Engineer: The target is a DUF2383 domain-containing protein, and the site is a helical surface rich in methionine, with polar and charged groups mixed in. A binder has to cover flexible, greasy side chains without stranding the polar ones away from water.

The target sequence: MSERRNDQNHGDNDNQAVLNEIVRNTEMGKNSLDQLIDVTDDRQLKASLLAQQKEYRRINQQAHAAMAACGAQSQGQSTAAKLMAKMGIWTETLTDRSTRNLADMVIQGANQGVMDCEKARRDHPAASTGALGLLNELQQFEERTARQMREYL

The starting minibinder, 65 residues in three helices: MFFYKFFLKFLKKLPDNPSYLKLKKKILEQLEKVAGDDDDPDEDDIEKLEELYEALKKSIERAKQ

Co-folded model of the target and the binder:
């Protein structure tokens, strides 16, 4: 009984850590795409970014629902992270709003998101199959995003 | 830290004239407090970074008009 409880506590910690990473990752993606959508004049790019944002929202909502089912809540993106993202996007889009540059920014962000998913999986192997499955969905989505955005380069 | 590197790149490209040099130094110092801290950064440190950013933003927007 107590050993099983201890093992379940390690798995619960890993589960929450994975779900927290999914929430943070998808919030960053959703909010960053808001800024890029507002900046671009390219209707084809805008449609791509809107579709990507919808997928980030879907995964974000599933991660929040999974946390709520465990009686937990995620804080999401920190205030510092939100500010630094706002600063970075503003400065880069001030100097270059071309479709090529915006697509390049999305590719770099998606690649960072893939690396964050890899690290979360390696750091939290005891997470539930559901949490790891959602993490895999996020990673695969970000890999597809990076590939698809290359067409705008 | 999704787009943080773009802000650093922008700061490095700012001219080293007197108008930007002091502000650039303050922003770089404040960025290290906020971004380089493995612990949660202090709310006062975040607020100060935002103030410096808004000051930079206003300075650049005025120069472009």
């Amino acid at each position: 009984m107590s050993e099983r409880r201890n093992d379940q506590n390690h798995g619960d910690n890993d589960n929450q850590a994975v779900l927290n990473e999914i929430v943070r990752n998808t919030e960053m993606g959703k909010n960053s795409l808001d800024q890029l959508i507002d900046v671009t004049d390219d209707r084809q790019l805008k449609a791509s970014l809107l579709a990507q944002q919808k997928e980030y929202r879907r995964i974000n909502q599933q991660a929040h629902a999974a946390m709520a089912a465990c009686g937990a809540q995620s804080q999401g993106q920190s205030t510092a992270a939100k500010l630094m993202a706002k600063m970075g996007i503003w400065t880069e889009t001030l100097t270059d709003r071309s479709t090529r540059n915006l697509a390049d920014m999305v590719i770099q962000g998606a690649n960072q998101g893939v690396m964050d998913c890899e690290k979360a999986r390696r750091d939290h192997p005891a997470a539930s199959t559901g949490a790891l499955g959602l993490l895999n969905e996020l990673q695969q989505f970000e890999e597809r995003t990076a590939r698809q955005m290359r067409e705008y380069l | 830290m999704f787009f943080y590197k773009f802000f650093l790149k922008f700061l490095k490209k700012l001219p080293d004239n007197p108008s930007y040099l002091k502000l650039k130094k303050k922003i770089l110092e404040q960025l290290e407090k906020v971004a380089g801290d493995d612990d949660d950064p202090d709310e006062d440190d975040i607020e100060k970074l935002e103030e410096l950013y808004e000051a930079l933003k206003k300075s650049i927007e005025r120069a472009k008009q």

How do they meet?

Analyst: The binder's first helix lays F3, F6, F7 and F10 on a target surface that includes M87, I89, T91 and M105. Its third helix runs along the target from T79 to W90. Every structure and every effect on binding discussed here is computed rather than measured.

Engineer: Call the best design at any moment the incumbent, and make each mutation on it. What does F3Y do in the first helix?

Analyst: It is predicted to be beneficial and gives a new incumbent. The ring keeps target S32, A85, I89 and M105, trades G88 for M28, and gains a hydrogen bond to the M105 backbone. Tyrosine probably helps by adding a polar attachment while preserving aromatic packing.

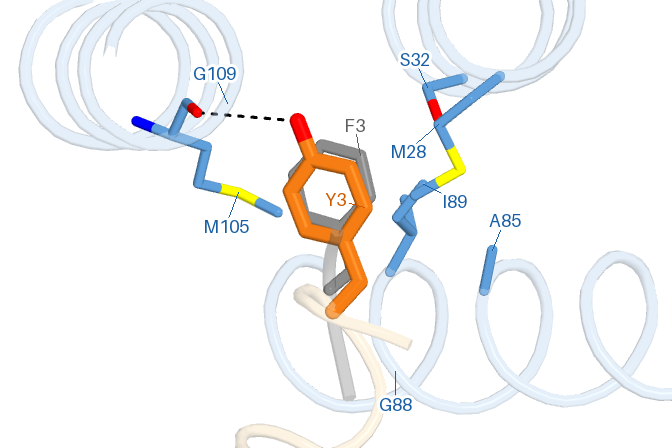
F3Y near target M28, S32, I89 and M105, with the old side chain gray, the new one orange and target residues blue. Each close-up shows one of several predicted models, with close polar atoms joined by dashes; only those that persist from model to model count as bonds in the text.

Engineer: What about P41L, in the loop before the third helix?

Analyst: It ranks lower, so proline stays. P41 only grazes target A80, and the variant cannot be placed reliably, so contacts offer no explanation.

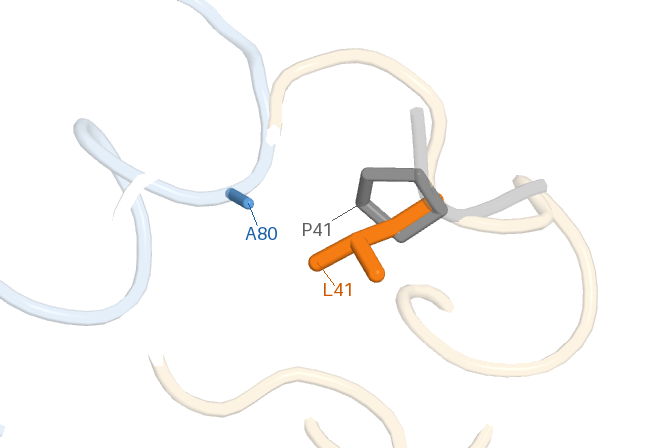
P41L beside target A80.

Engineer: And Y3V?

Analyst: Computed binding goes down sharply, and Y3 is retained. No dependable pose emerges, but a short, branched valine presumably cannot span target M28, I89 and M105 as a ring does, and it has no hydroxyl to offer.

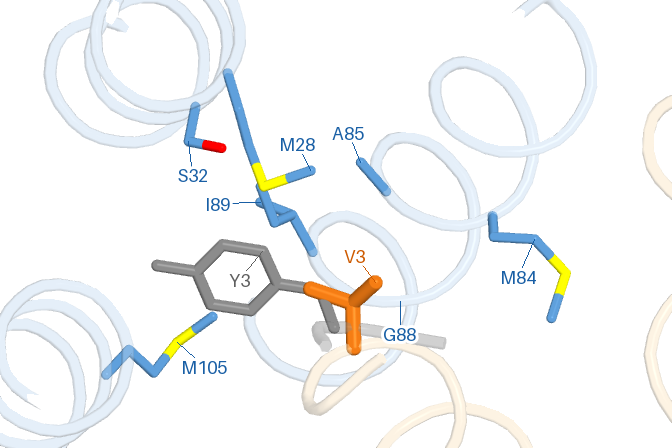
Y3V among target M28, A85, I89 and M105.

Engineer: How does Y53F fare in the third helix?

Analyst: It ranks higher and is carried forward. Both rings lie against target M87 and W90, so this hydrophobic patch may suit a ring without a hydroxyl to desolvate. The gain comes even though binder E50 loses its salt bridge to target K86.

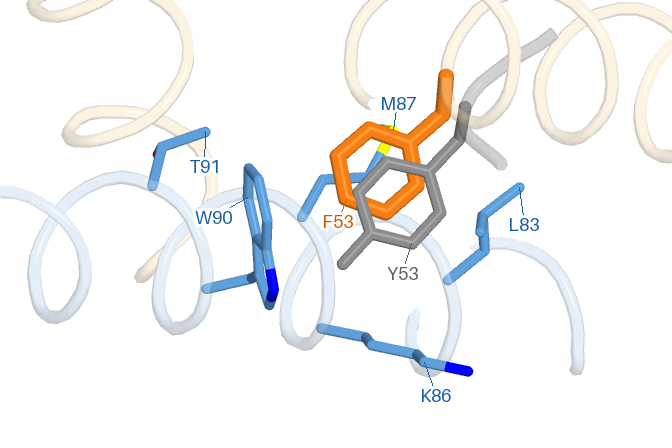
Y53F with target K86, M87 and W90.

Engineer: One turn away, what happens with E50F?

Analyst: That is predicted to be strongly deleterious and is dropped. E50 rests against target L83, while the variant has no trustworthy placement. A bulky ring may not fit where a polar side chain does.

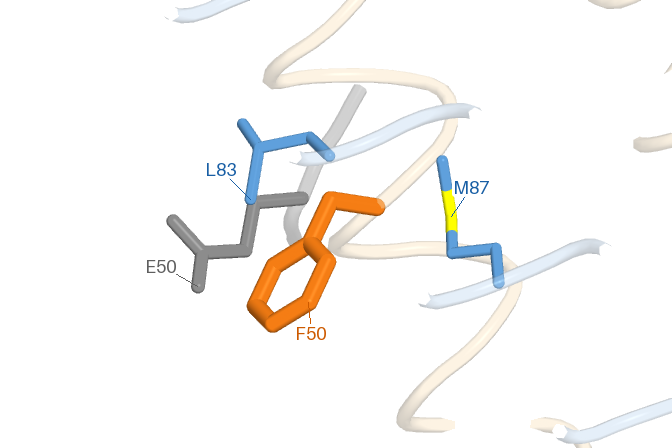
E50F near target L83 and M87.

Engineer: Back in the first helix, F6Y?

Analyst: Computed binding goes up, making this the incumbent. Either ring contacts target G88, E92 and M105. A hydroxyl may suit this partly polar neighborhood, though the unchanged contacts do not establish why.

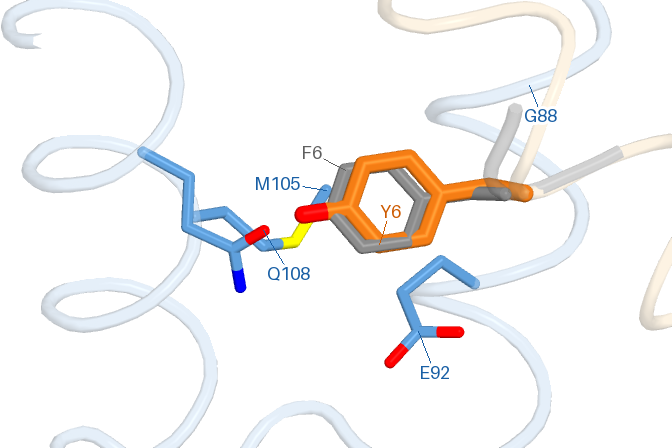
F6Y with target G88, E92, M105 and Q108.

Engineer: What does M1F do at the amino terminus?

Analyst: The variant ranks lower, and M1 stays. Methionine nestles against target A81 and M84, whereas phenylalanine shifts away and merely brushes M28 and Q112. It seems to give up useful packing for little in return.

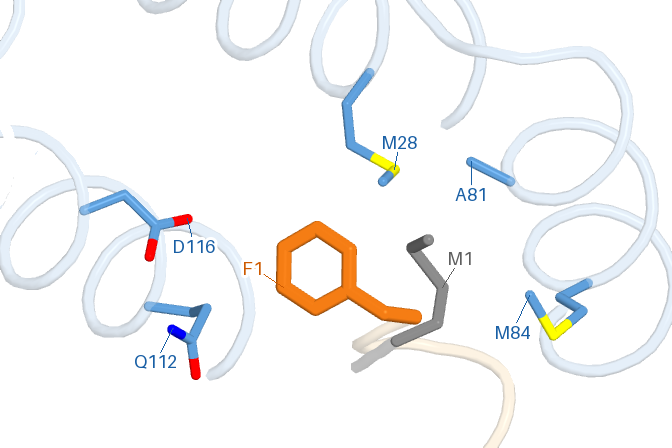
M1F with target M28, A81, M84 and Q112.

Engineer: Take K5S/K9A/L31V, across the first two helices.

Analyst: It ranks far lower and is discarded. Binder K5 loses its hydrogen bond to target Q108, and binder K9 its salt bridge to target E92. Position 31 skims target M84 and M87 either way. The short replacements for lysine probably cannot reach those polar partners, but no mutation is isolated here.

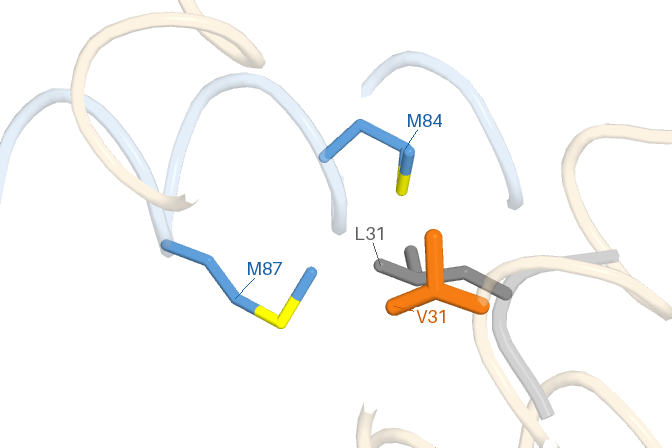
L31V beside target M84 and M87.

Engineer: What about Y4A in the first helix?

Analyst: It is predicted to be neutral, so the incumbent stands. Tyrosine leans on target M84 and alanine hardly reaches it, which suggests that this ring contributes little.

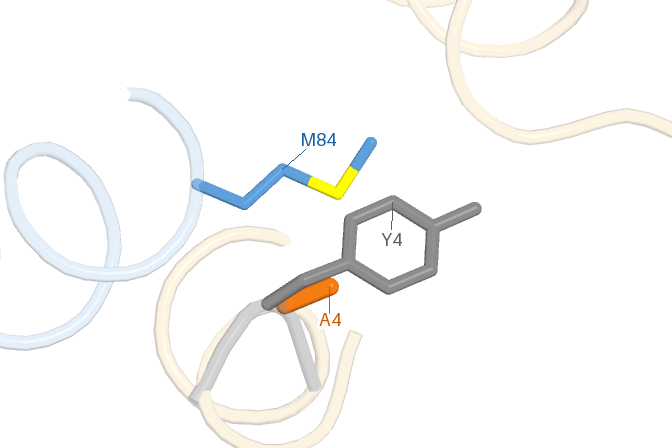
Y4A beside target M84.

Engineer: And E50N?

Analyst: Computed binding is about unchanged, and E50 remains. In the incumbent, glutamate again forms a salt bridge with target K86. Asparagine loses it but keeps target L83. The charge therefore looks dispensable, and the trouble with phenylalanine more likely comes from its bulk or greasiness.

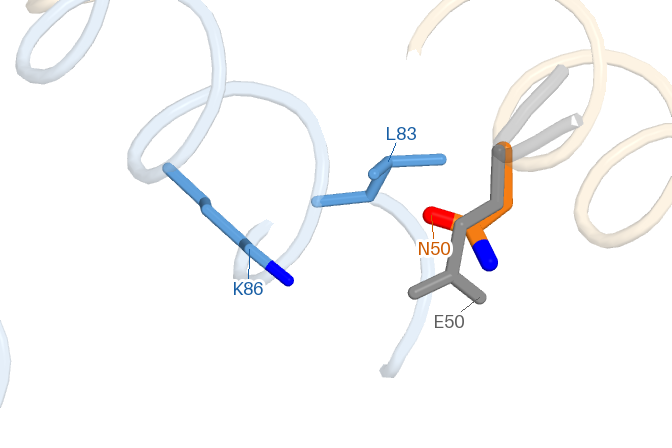
E50N with target L83 and K86.

Engineer: Farther along the third helix, I60V?

Analyst: This is predicted to be deleterious and is not kept. Isoleucine touches target W90 and L94, while valine, one carbon smaller, reaches only W90. Binder Y3 also shifts, leaving target S32 and regaining packing and a backbone hydrogen bond at M105, both absent in the incumbent. Reduced hydrophobic bulk at position 60 may be the cost.

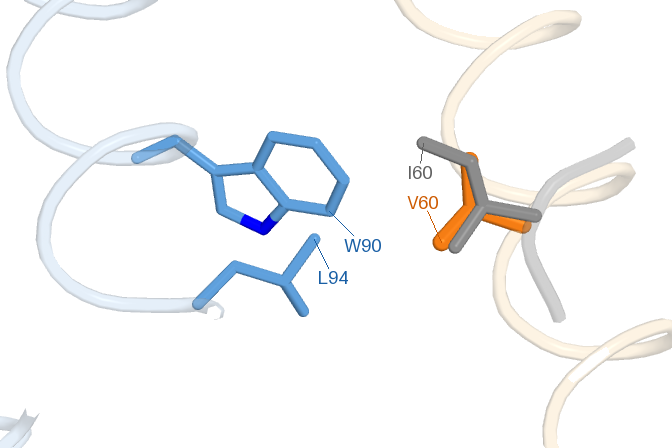
I60V near target W90 and L94.

Engineer: How does I60L compare?

Analyst: It ranks about level with the incumbent, which keeps I60. Leucine also holds target W90 and loses L94, so that lost contact alone cannot explain the valine result. Side-chain volume, which leucine preserves, fits both outcomes better.

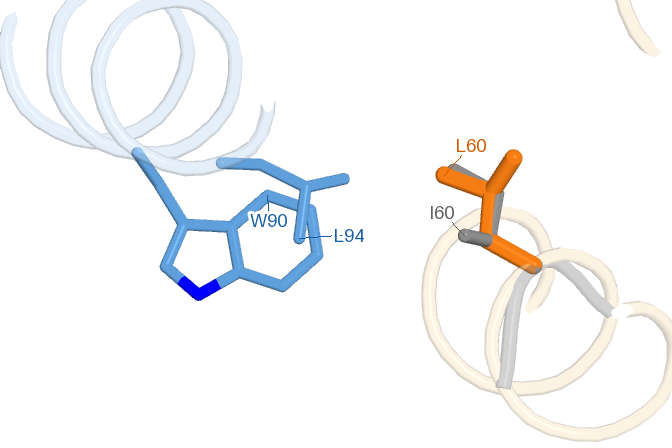
I60L near target W90 and L94.

Engineer: What comes of F2Y/Y6E/F7Y, at the start of the chain?

Analyst: Computed binding goes down steeply, and the variant is set aside. In the incumbent, F2 contacts target Q108, G109 and Q112, Y6 contacts target G88, E92 and M105, and F7 contacts target M87 and T91. The variant's pose is uncertain. Replacing a ring with a negative charge beside target E92 is a plausible cause, but either new hydroxyl could contribute.

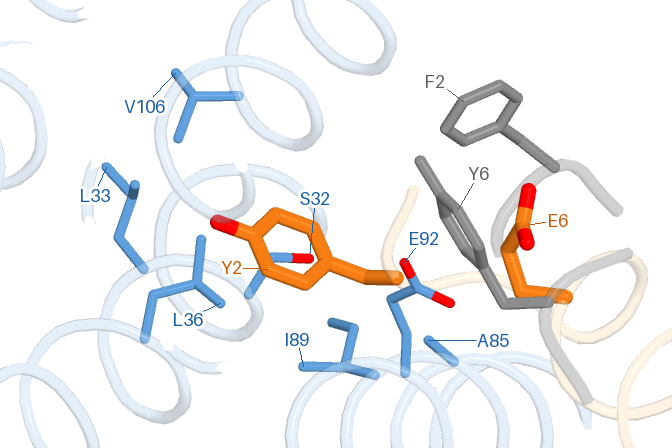
F2Y and Y6E, laid onto the earlier design's pose, with target S32, I89, E92 and V106.

Engineer: And K9L/F10S/A35Y, in the first and second helices?

Analyst: It ranks lower, leaving the incumbent in place. L9 loses the salt bridge to target E92. S10 keeps target T91 and hydrogen bonds to E92, but gives up L94 and T95. Y35 packs against target A80 and M84 and bonds to their backbones, while binder M1 loses its packing nearby. The new hydrogen bonds apparently do not repay the combined losses.

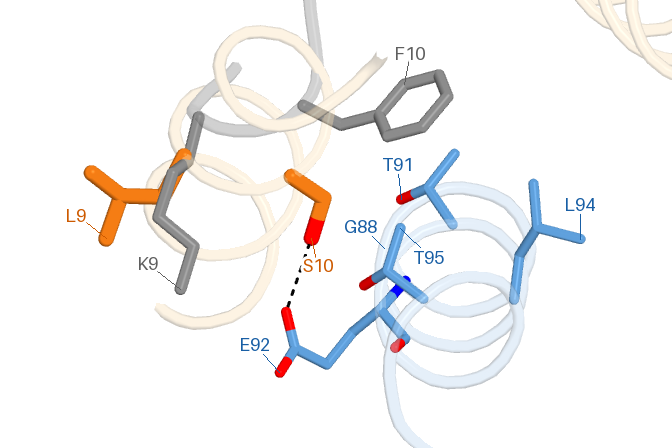
F10S and K9L with target T91, E92, L94 and T95.

Engineer: What about M1W/Y3F/F7L?

Analyst: Together they are predicted to be deleterious, and none is kept. W1 leaves target A81 and M84 for M28, G29, S32 and G109, bonding to the G109 backbone. F3 keeps tyrosine's packing without its hydroxyl, and L7 holds target M87 but loses T91. Undoing the favorable F3Y may account for part of the decline.

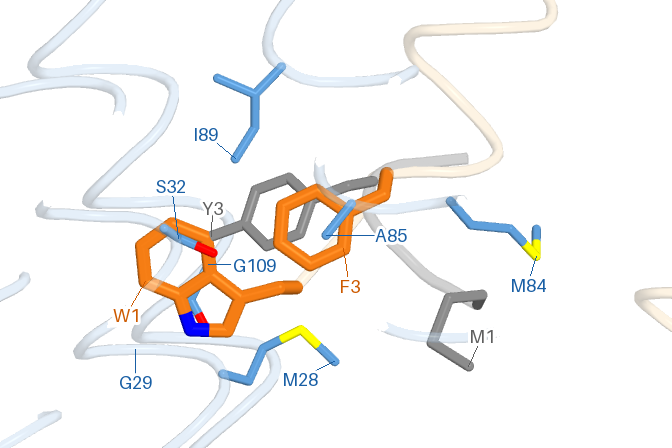
Y3F and M1W among target M28, S32, I89 and G109.

Engineer: How does F2I/A35V/I46V do, spread across the binder?

Analyst: It ranks higher, and all three mutations enter the incumbent. V35 in the second helix settles against target M84, which alanine only grazes. V46 in the third keeps target T79 and A80. I2 makes lighter contact than phenylalanine around target Q108 and Q112, and binder Y3 leaves target S32 to regain M105 and its backbone. Better coverage of M84 could help, but the credit cannot be divided.

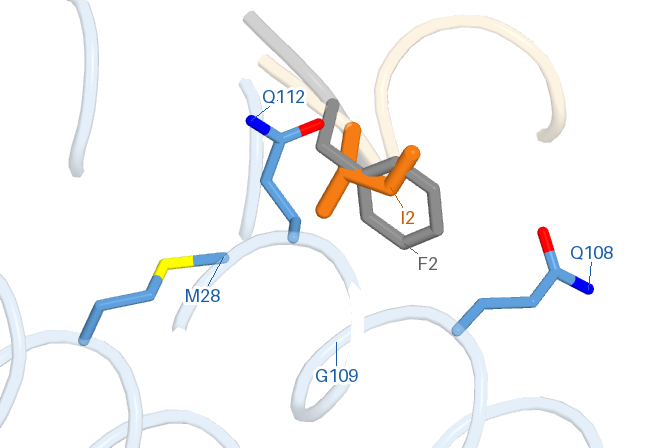
F2I with target M28, Q108, G109 and Q112.

Engineer: Consider K5S/K57V/I60V, in the first and third helices.

Analyst: That combination is predicted to be strongly deleterious, so the incumbent holds. S5 loses the hydrogen bond to target Q108, and binder Y3 and Y6 both lose packing on target M105. Both valines still touch target W90, and here V60 keeps L94 too. A loosened first helix may be responsible, although I60V is already unfavorable alone.

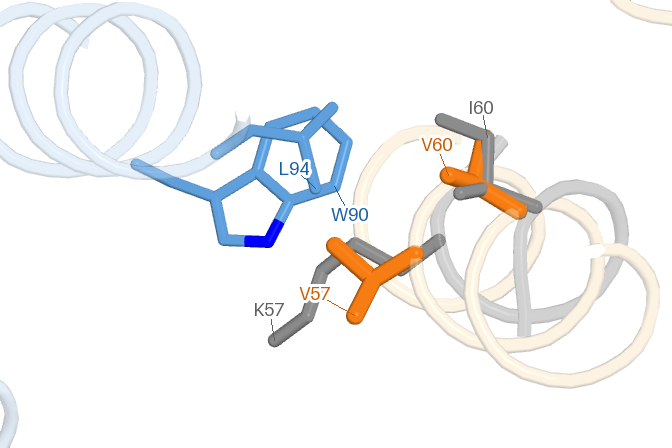
I60V and K57V beside target W90 and L94.

Engineer: What does E32A do in the second helix?

Analyst: Computed binding hardly moves, and E32 stays. Neither side chain makes lasting contact with the target, which fits a neutral result.

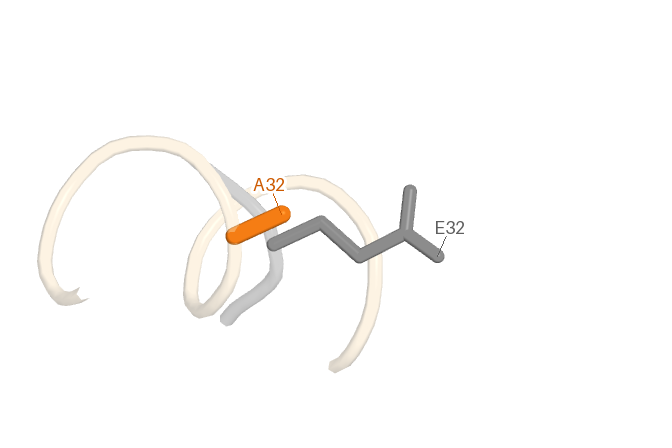
E32A, with no target residue close enough to be drawn.

Engineer: And Y4L/D37A/P41A?

Analyst: Computed binding goes up, and the variant becomes the incumbent. L4 keeps target M84, position 37 stays clear of the target, and A41 brushes target A80 as proline does. Elsewhere, binder D39 gains a salt bridge to target R24 and a hydrogen bond to target S78, while binder V35 loses its packing on M84. The two alanines flanking D39 may let its loop reposition, though no mutation is isolated.

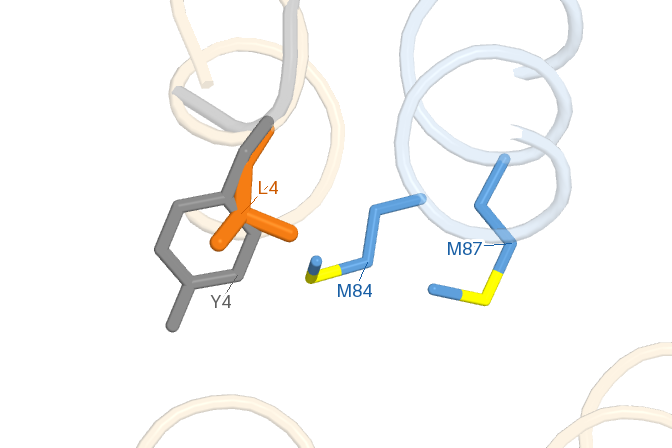
Y4L near target M84 and M87.

Engineer: Which design is best overall?

Analyst: That incumbent, which carries F2I/F3Y/Y4L/F6Y/A35V/D37A/P41A/I46V/Y53F. It ranks far higher than the start, and its interface is predicted with confidence.

Its sequence: MIYLKYFLKFLKKLPDNPSYLKLKKKILEQLEKVVGADDDADEDDVEKLEELFEALKKSIERAKQ

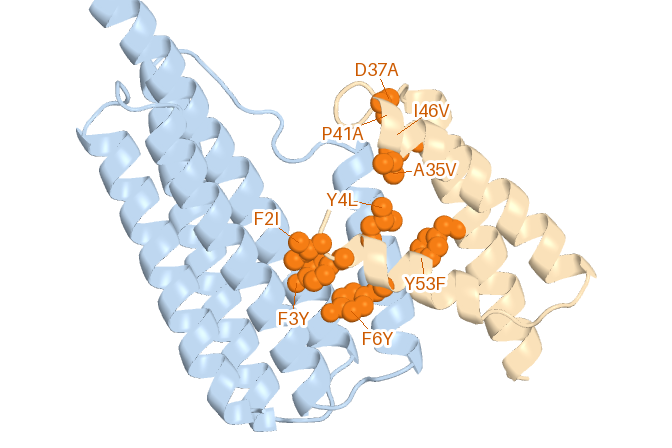
The whole final complex, with the target pale blue, the binder pale orange and side chains that differ from the start as orange spheres.

Engineer: So what does this target want from a binder?

Analyst: The predictions favor an aromatic face on the first helix. Tyrosine is preferred at position 3, where it can bond to the target's M105 backbone, and at position 6, where it bonds to target Q108 in the final design. Binder F7 and F10 cover target M87, T91 and L94, while K5 and K9 reach target Q108 and E92, though the evidence for these four comes only from combined mutations.

On the third helix, they favor phenylalanine at position 53 against target M87 and W90, and isoleucine or leucine at 60 beside W90. Position 50 accepts glutamate or asparagine, and binder D39 adds a polar attachment to target R24 and S78. Binder positions 4 and 32 tolerate alanine.

The predictions argue against valine at 3 or 60, phenylalanine at 1 or 50, and leucine at 41. Less directly, they also disfavor shortening the lysines at 5 and 9 or placing an acid at 6, next to target E92.